Substitutions in a nanobody modeled against a Gordonia GRAM domain-containing protein

The starting design is a 118-residue nanobody that sits against a GRAM domain-containing protein from Gordonia, using all three complementarity-determining regions (CDRs) and part of its framework. Every structure described here is modeled, and every binding outcome is a prediction drawn from those models rather than a measurement.

Target sequence: MSDDSPLATWQAARSMGKMAVPGELQLTRTHVIFEPKSKRAAGARFSVRLSFVAAVGTAPGTGKFFSGGKRERLCVTLGDGSEWLFVMGGLDDVTQRIRERLGGQR

Starting nanobody: EVQLVESGGGLVQPGGSLTLSCAASGFTFRDAQMAWYRQAPGKKRELVAGIDALGFTDYMDSVKGRFTISRDNAKNSVYLQMNSLRAEDTAVYYCAAATADDIDVIYWGQGTLVTVSS

Predicted complex (target, then binder):
């Protein structure tokens, strides 16, 4: 069993429904994980193997305050074309670190 | 039950100041996003200021530099400090919350009236 401790973590909020659900985005050796801050929001948990991530980039904000306003969002595109969106700071850092791991996992 | 109770509205002269308060209950406040909206007669309700669980704030352009939103997680409260008030700030002000407990619902208070008049 591999050690799945995070190599890096960021405060983030996952875009869902009418709001951005607060939590922590985590990069491990093999996964990108979002852990919601509240246990009541367990359905916002996201975990995907890096081998299934097709791309990482940014997307424009929603313009609506409760879903993050005008802030740009991290966009994780999966192999099936689905997009998972996270409001967070440090977009250049998170994008670079995930892309580095994609090069090592492909 | 979610409750949002606004207070602090009243009559104030142009150039004056008011502080609005919103006491919240029935959800995990520290994880929620909070906002102030306002509605003047004959106009649509509009965002005034918001503060998310990470402390990020946003303001409508006409209030930037005059209004400040803040939160106190120990008191389950959000505040709006309104300075340099103008007649066009006259409206009913509403506290609103979005909570991780129900991601499809925005909760609203009953409103508090702010009147800016000579």
């Amino acid at each position: 069993m591999s050690d799945d401790s995070p190599l890096a973590t960021w405060q983030a909020a996952r875009s869902m429904g009418k709001m951005a659900v607060p939590g922590e985005l985590q990069l491990t050796r093999t996964h990108v994980i979002f852990e919601p801050k509240s246990k009541r929001a367990a359905g916002a948990r996201f975990s995907v193997r890096l081998s299934f991530v097709a791309a990482v980039g940014t997307a424009p904000g929603t313009g609506k305050f409760f879903s993050g306003g005008k802030r740009e969002r991290l966009c994780v595109t999966l192999g099936d074309g689905s997009e998972w969106l996270f409001v967070m700071g440090g977009l250049d850092d998170v994008t670079q670190r995930i892309r580095e791991r994609l090069g090592g996992q492909r | 039950e979610v409750q949002l109770v606004e207070s602090g509205g009243g009559l104030v002269q142009p150039g004056g100041s008011l502080t609005l308060s919103c006491a919240a209950s029935g959800f995990t406040f520290r994880d929620a996003q909070m906002a102030w909206y306002r509605q003047a007669p004959g106009k649509k309700r509009e965002l005034v200021a918001g503060i998310d669980a990470l402390g990020f704030t946003d303001y409508m352009d006409s209030v930037k530099g005059r209004f400040t939103i803040s939160r106190d997680n120990a008191k389950n409260s959000v505040y709006l400090q309104m300075n340099s008030l103008r007649a066009e700030d006259t409206a009913v002000y509403y506290c609103a919350a979005a909570t991780a407990d129900d991601i499809d619902v925005i909760y609203w208070g009953q409103g508090t009236l702010v009147t800016v008049s000579s």

Residues are numbered sequentially along each chain, not by an antibody scheme. Binder residues Q33, A35, L47, D58, A96, A98 and I106 surround two target loop phenylalanines, F65 and F66. In CDR3, I103 lies against target M16 and M19, while binder D52 and D101 form salt bridges with target R71 and R40, respectively. Each mutant is made from, and compared with, the reference, meaning the best design so far. All substitutions are in the binder.

1. Q33->I in CDR1 with G50->W in CDR2 is strongly disfavored by the calculation. In the reference, Q33 rests on target F66 and hydrogen-bonds to its backbone, and G50 grazes target F65. The mutant cannot be placed reliably. Isoleucine's side chain cannot make that hydrogen bond and tryptophan may crowd F65, so either could be responsible.

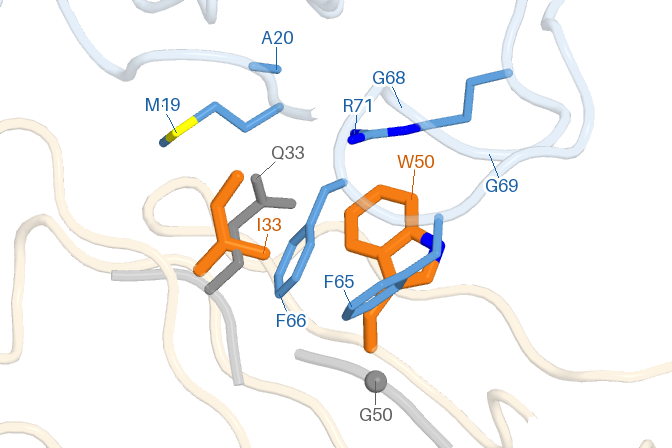
Q33->I and G50->W near target F65, F66 and R71, with old side chains in gray, new ones in orange and target residues in blue. Only one of the repeated predictions is pictured each time, with dashes for its possible hydrogen bonds; the text counts only contacts that most of the models share.

2. A96->Y in CDR3 is predicted to impair binding severely. The alanine methyl group meets target F66, and with tyrosine no dependable binding arrangement emerges. The larger ring probably takes up space that F66 needs.

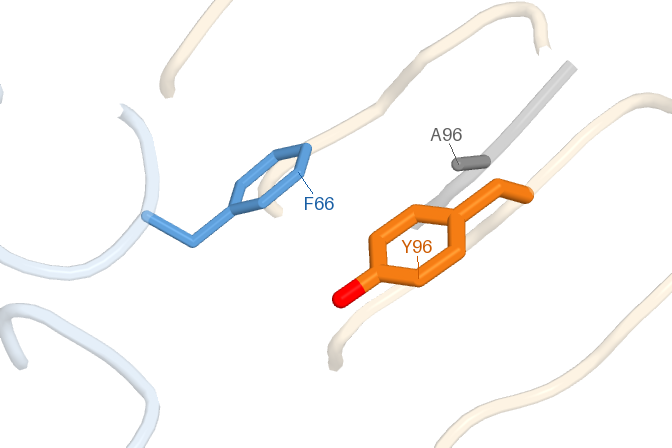
A96->Y beside target F66.

3. D31->F in CDR1 leaves predicted binding essentially unchanged. Aspartate contacts target S38, and phenylalanine reaches K37 as well. The added contact brings no evident benefit, and the substitution is not kept.

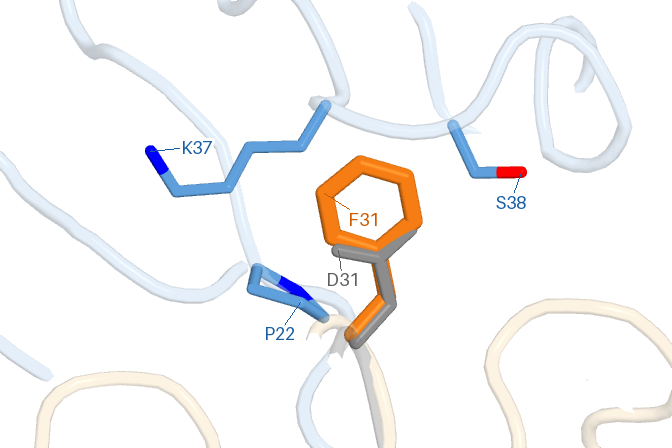
D31->F with target P22, K37 and S38.

4. The CDR3 pair D101->G and I103->L underperforms in silico. Originally, D101 pairs with target R40, while I103 contacts target M16 and M19 and makes a backbone hydrogen bond with K18. The mutant's position is uncertain. Glycine removes the charge and leucine changes the shape facing the methionines, but their effects cannot be separated.

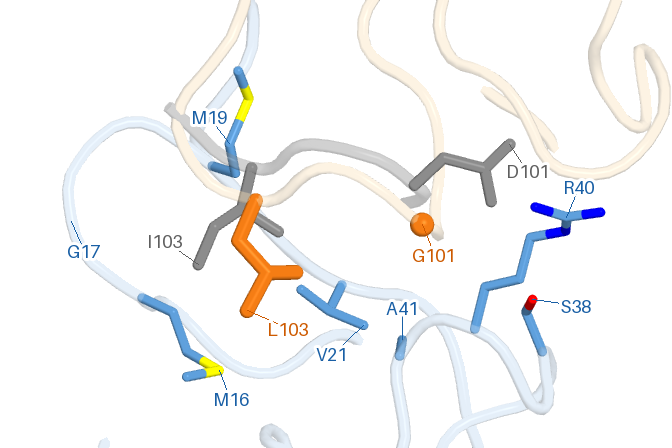
D101->G and I103->L with target M16, M19 and R40.

5. With A98->I and A100->G in CDR3, the nanobody underperforms in silico by a wide margin. A98 normally sits against target F66, and A100 skims target M19, V21 and A41. No trustworthy complex is obtained, perhaps because branched isoleucine crowds F66 or glycine loosens the loop.

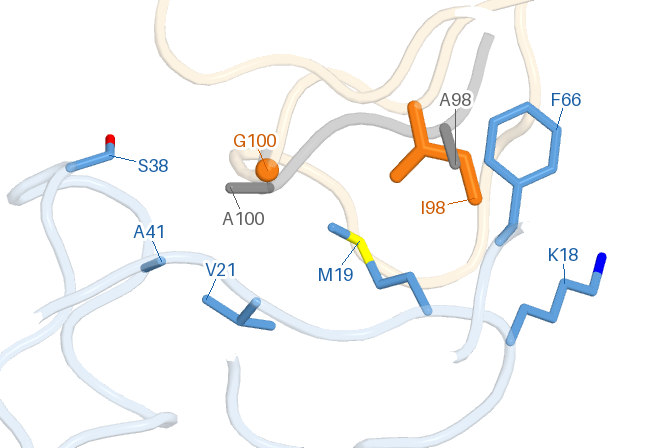
A98->I and A100->G among target M19, V21, A41 and F66.

6. Combining G50->N in CDR2 with D104->N in CDR3 is heavily disfavored by the calculation. The original contacts are light, G50 with target F65 and D104 with target G17 and K18, and the new ones cannot be assigned. Asparagine may not fit beside F65, or neutralizing D104 may remove an attraction to the lysine.

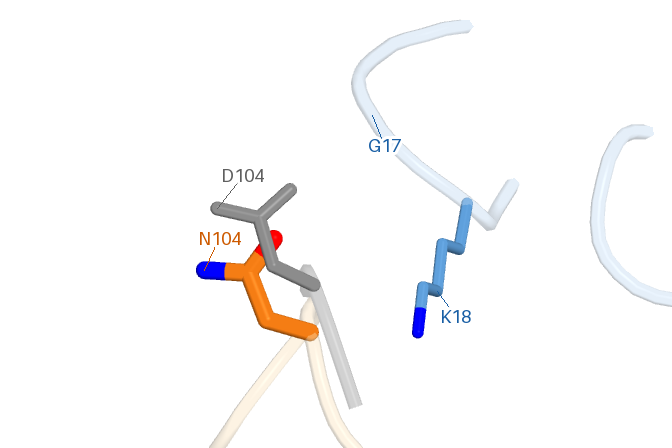
D104->N near target G17 and K18.

7. A35->I in CDR1 and A100->Y in CDR3 are together predicted to impair binding greatly. In the reference, A35 touches both target F65 and F66, and A100 lies just off target M19, V21 and A41. The mutant has no well-defined placement, and added bulk at either site could hold the surfaces apart.

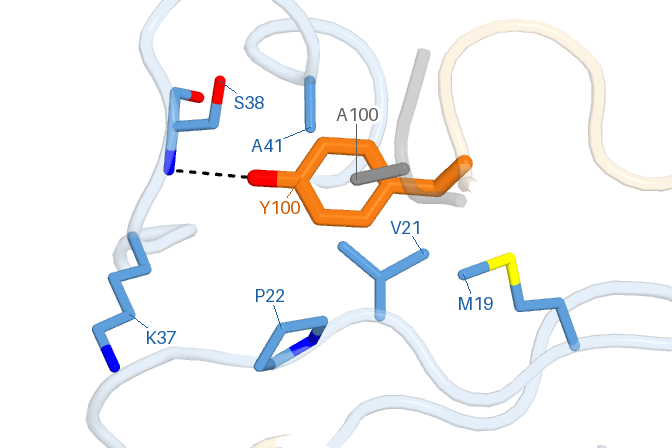
A100->Y with target M19, V21, S38 and A41.

8. D31->S in CDR1 with T99->L in CDR3 is disfavored by the calculation. Beforehand, D31 contacts target S38 and T99 only brushes target M19. The mutant's orientation is unresolved, and these modest contacts do not explain the decline.

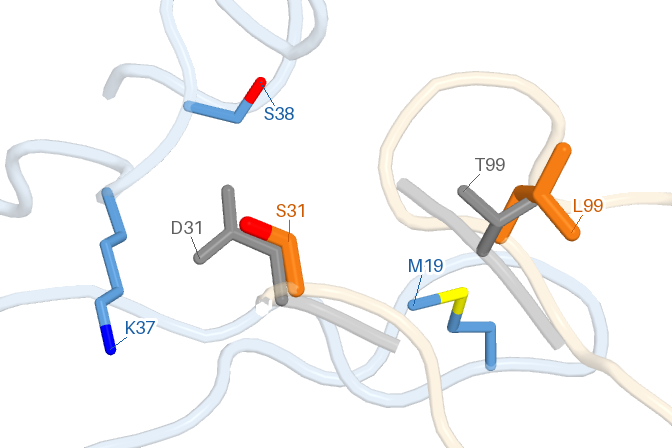
D31->S and T99->L with target M19, K37 and S38.

9. On its own, G50->M in CDR2 underperforms sharply in silico. Glycine just reaches target F65, whereas methionine yields no reliable complex. The glycine's value probably lies in the room it leaves for the target ring, which would also fit the tryptophan and asparagine mutants.

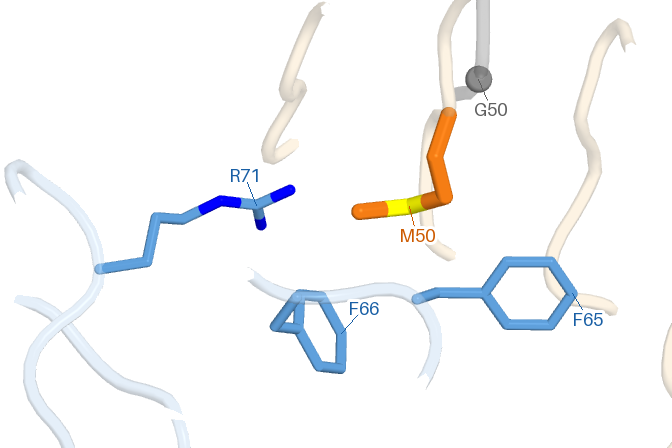
G50->M near target F65, F66 and R71.

10. A53->L in CDR2 plus T99->L in CDR3 is predicted to impair binding. A53 fits against target P22 and T99 borders target M19, but the mutant is too uncertain to show new contacts. Leucine may be too large beside P22, although T99->L, shared with mutant 8, could also be the cause.

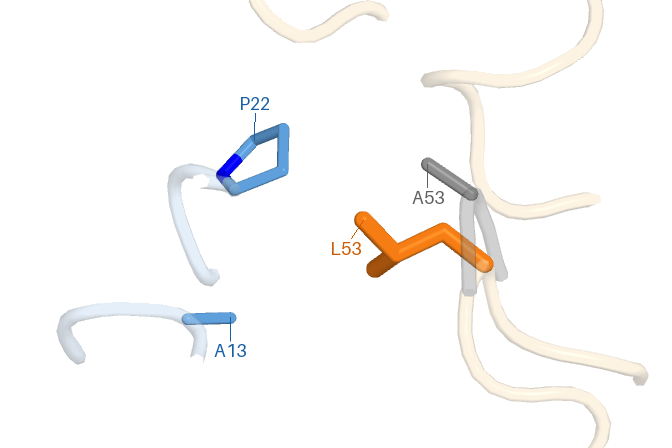
A53->L with target A13 and P22.

11. F56->E in CDR2 performs about as well as the reference in silico. Phenylalanine lies along target R71, while glutamate hardly reaches it and forms no salt bridge despite its opposite charge. The ring contact appears dispensable. The starting design remains the reference.

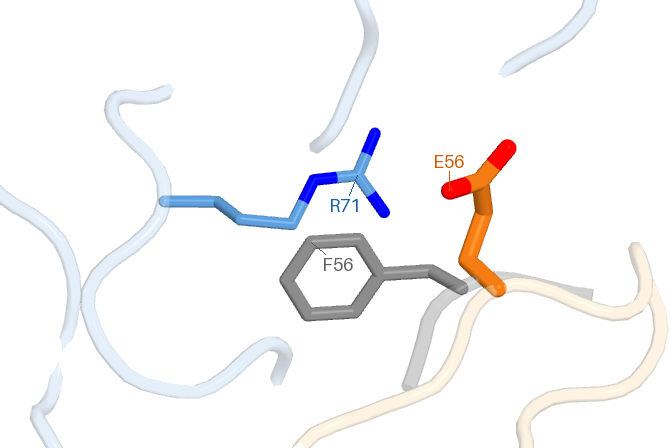
F56->E beside target R71.

12. D31->Y in CDR1 with A98->G in CDR3 is favored by the calculation. Tyrosine keeps the contact with target S38 and adds K37. Glycine eases off target F66, touching it and M19 only lightly, and binder Q33 gains contact with target F65. Since phenylalanine at position 31 makes the same contacts without benefit, the gain may come from the tyrosine hydroxyl, extra room near F66, or both. This mutant becomes the reference.

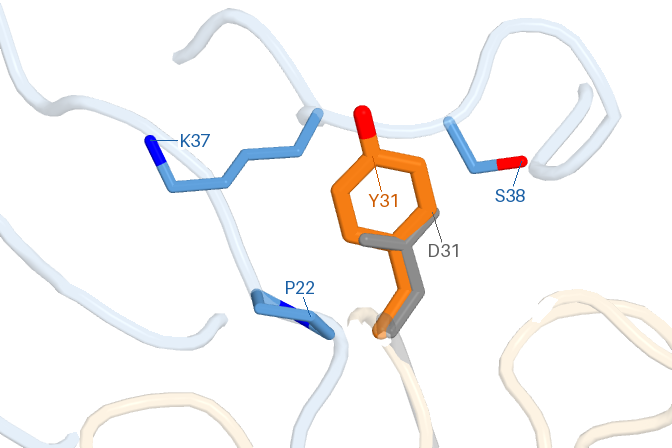
D31->Y with target P22, K37 and S38.

13. F29->D in CDR1 is predicted to improve binding. Neither residue has a consistent target contact, so the effect is probably indirect, perhaps through a shift in the loop. Binder Y31 moves from target S38 to P22, and binder D52 and L54 gain contacts with target F65 and A13, respectively. Binder Q33 loses target F65, and binder A35 loses target F66. The substitution is carried forward.

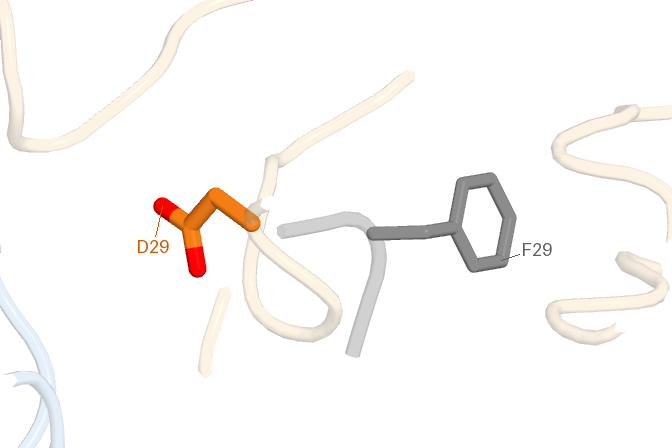
F29->D, with no target residue close enough to be drawn.

14. The mutant carrying L54->F in CDR2 and T99->M in CDR3 outperforms the reference in silico. Where leucine contacts target A12 and A13, phenylalanine spans Q11, A12 and P22. Methionine, like threonine, only grazes target M19. Binder A35 regains target F66, while binder D52, F56 and A100 lose their packing against target F65, R71 and V21, respectively. A flat ring plausibly suits the alanine and proline on these strands, though neither substitution is tested alone. Both enter the reference.

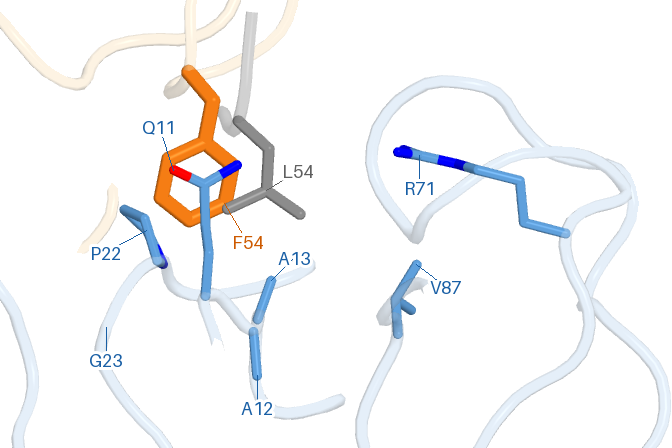
L54->F with target Q11, A12, A13 and P22.

15. G50->L in CDR2 is strongly disfavored by the calculation. Glycine's faint contact with target F65 gives way to a complex that cannot be modeled with confidence. As with methionine, a lack of space is the likely reason, and glycine is retained.

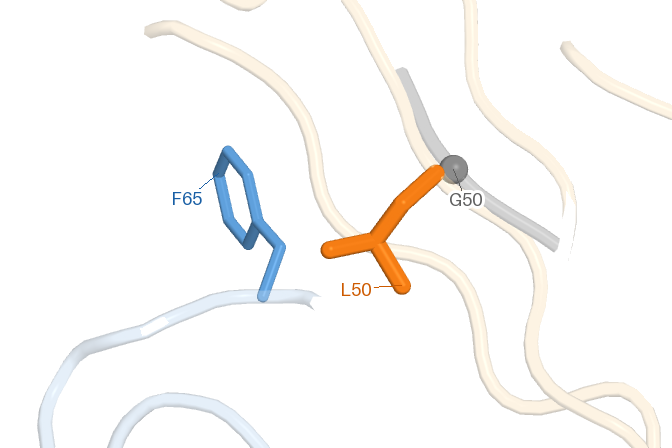
G50->L beside target F65.

16. Together, Q33->Y in CDR1 and A53->L in CDR2 are predicted to impair binding severely. Tyrosine contacts target M19, A20, F65 and F66, trading glutamine's hydrogen bond to the F66 backbone for one to the A20 backbone. Leucine keeps target P22 and adds K37. However, binder Y31 loses target P22, binder A35 loses target F66, and binder R30 approaches the like-charged target R40. The larger side chains may gain their contacts by displacing the rest of the interface. Neither is kept.

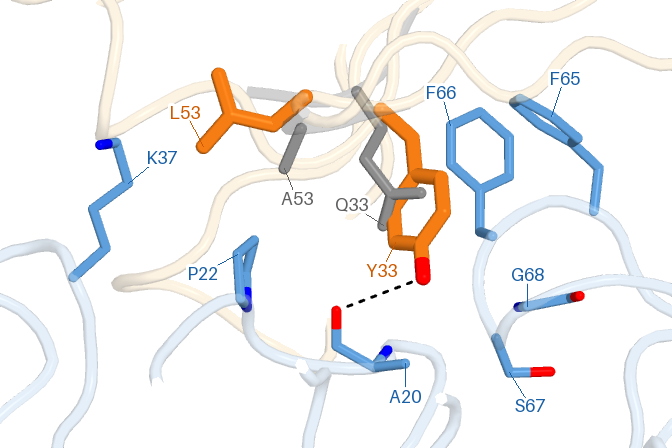
Q33->Y and A53->L with target A20, P22, K37, F65 and F66.

The best design overall is mutant 14, which carries F29->D, D31->Y, L54->F, A98->G and T99->M. It far outperforms the starting design in silico, and its interface is predicted with moderate confidence.

Final nanobody: EVQLVESGGGLVQPGGSLTLSCAASGFTDRYAQMAWYRQAPGKKRELVAGIDAFGFTDYMDSVKGRFTISRDNAKNSVYLQMNSLRAEDTAVYYCAAGMADDIDVIYWGQGTLVTVSS

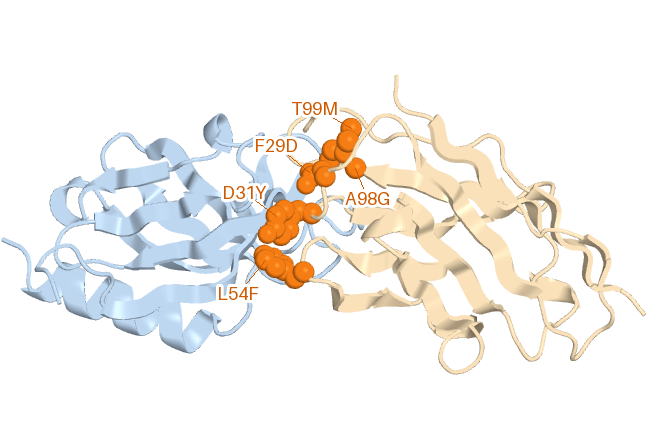
The whole final complex, with the target in pale blue, the binder in pale orange and side chains that differ from the start as orange spheres.

Against this target, the predictions favor a binder that leaves a snug recess for target F65 and F66. In the final design, small binder residues A35, G50, A96 and G98 appear to provide the room, Y37, L47, D58 and I106 surround the rings, and Q33 hydrogen-bonds to the target backbone. Hydrophobic binder I103 covers target M16 and M19, and acidic binder D52 pairs with target R71. Target R40 meets binder D101 and hydrogen-bonds to binder T28.

The favored mutants add bulk away from that recess, with aromatic binder residues 31 and 54 joining the small A53 around target P22, although each ring arrives with a second substitution. Aspartate at binder position 29 is favored over phenylalanine without any steady contact of its own. The predictions argue against replacing binder G50 or putting a large residue at 96. Less directly, through paired substitutions, they also argue against enlarging binder positions 35, 53 or 98, replacing Q33, or changing D101 and I103 together.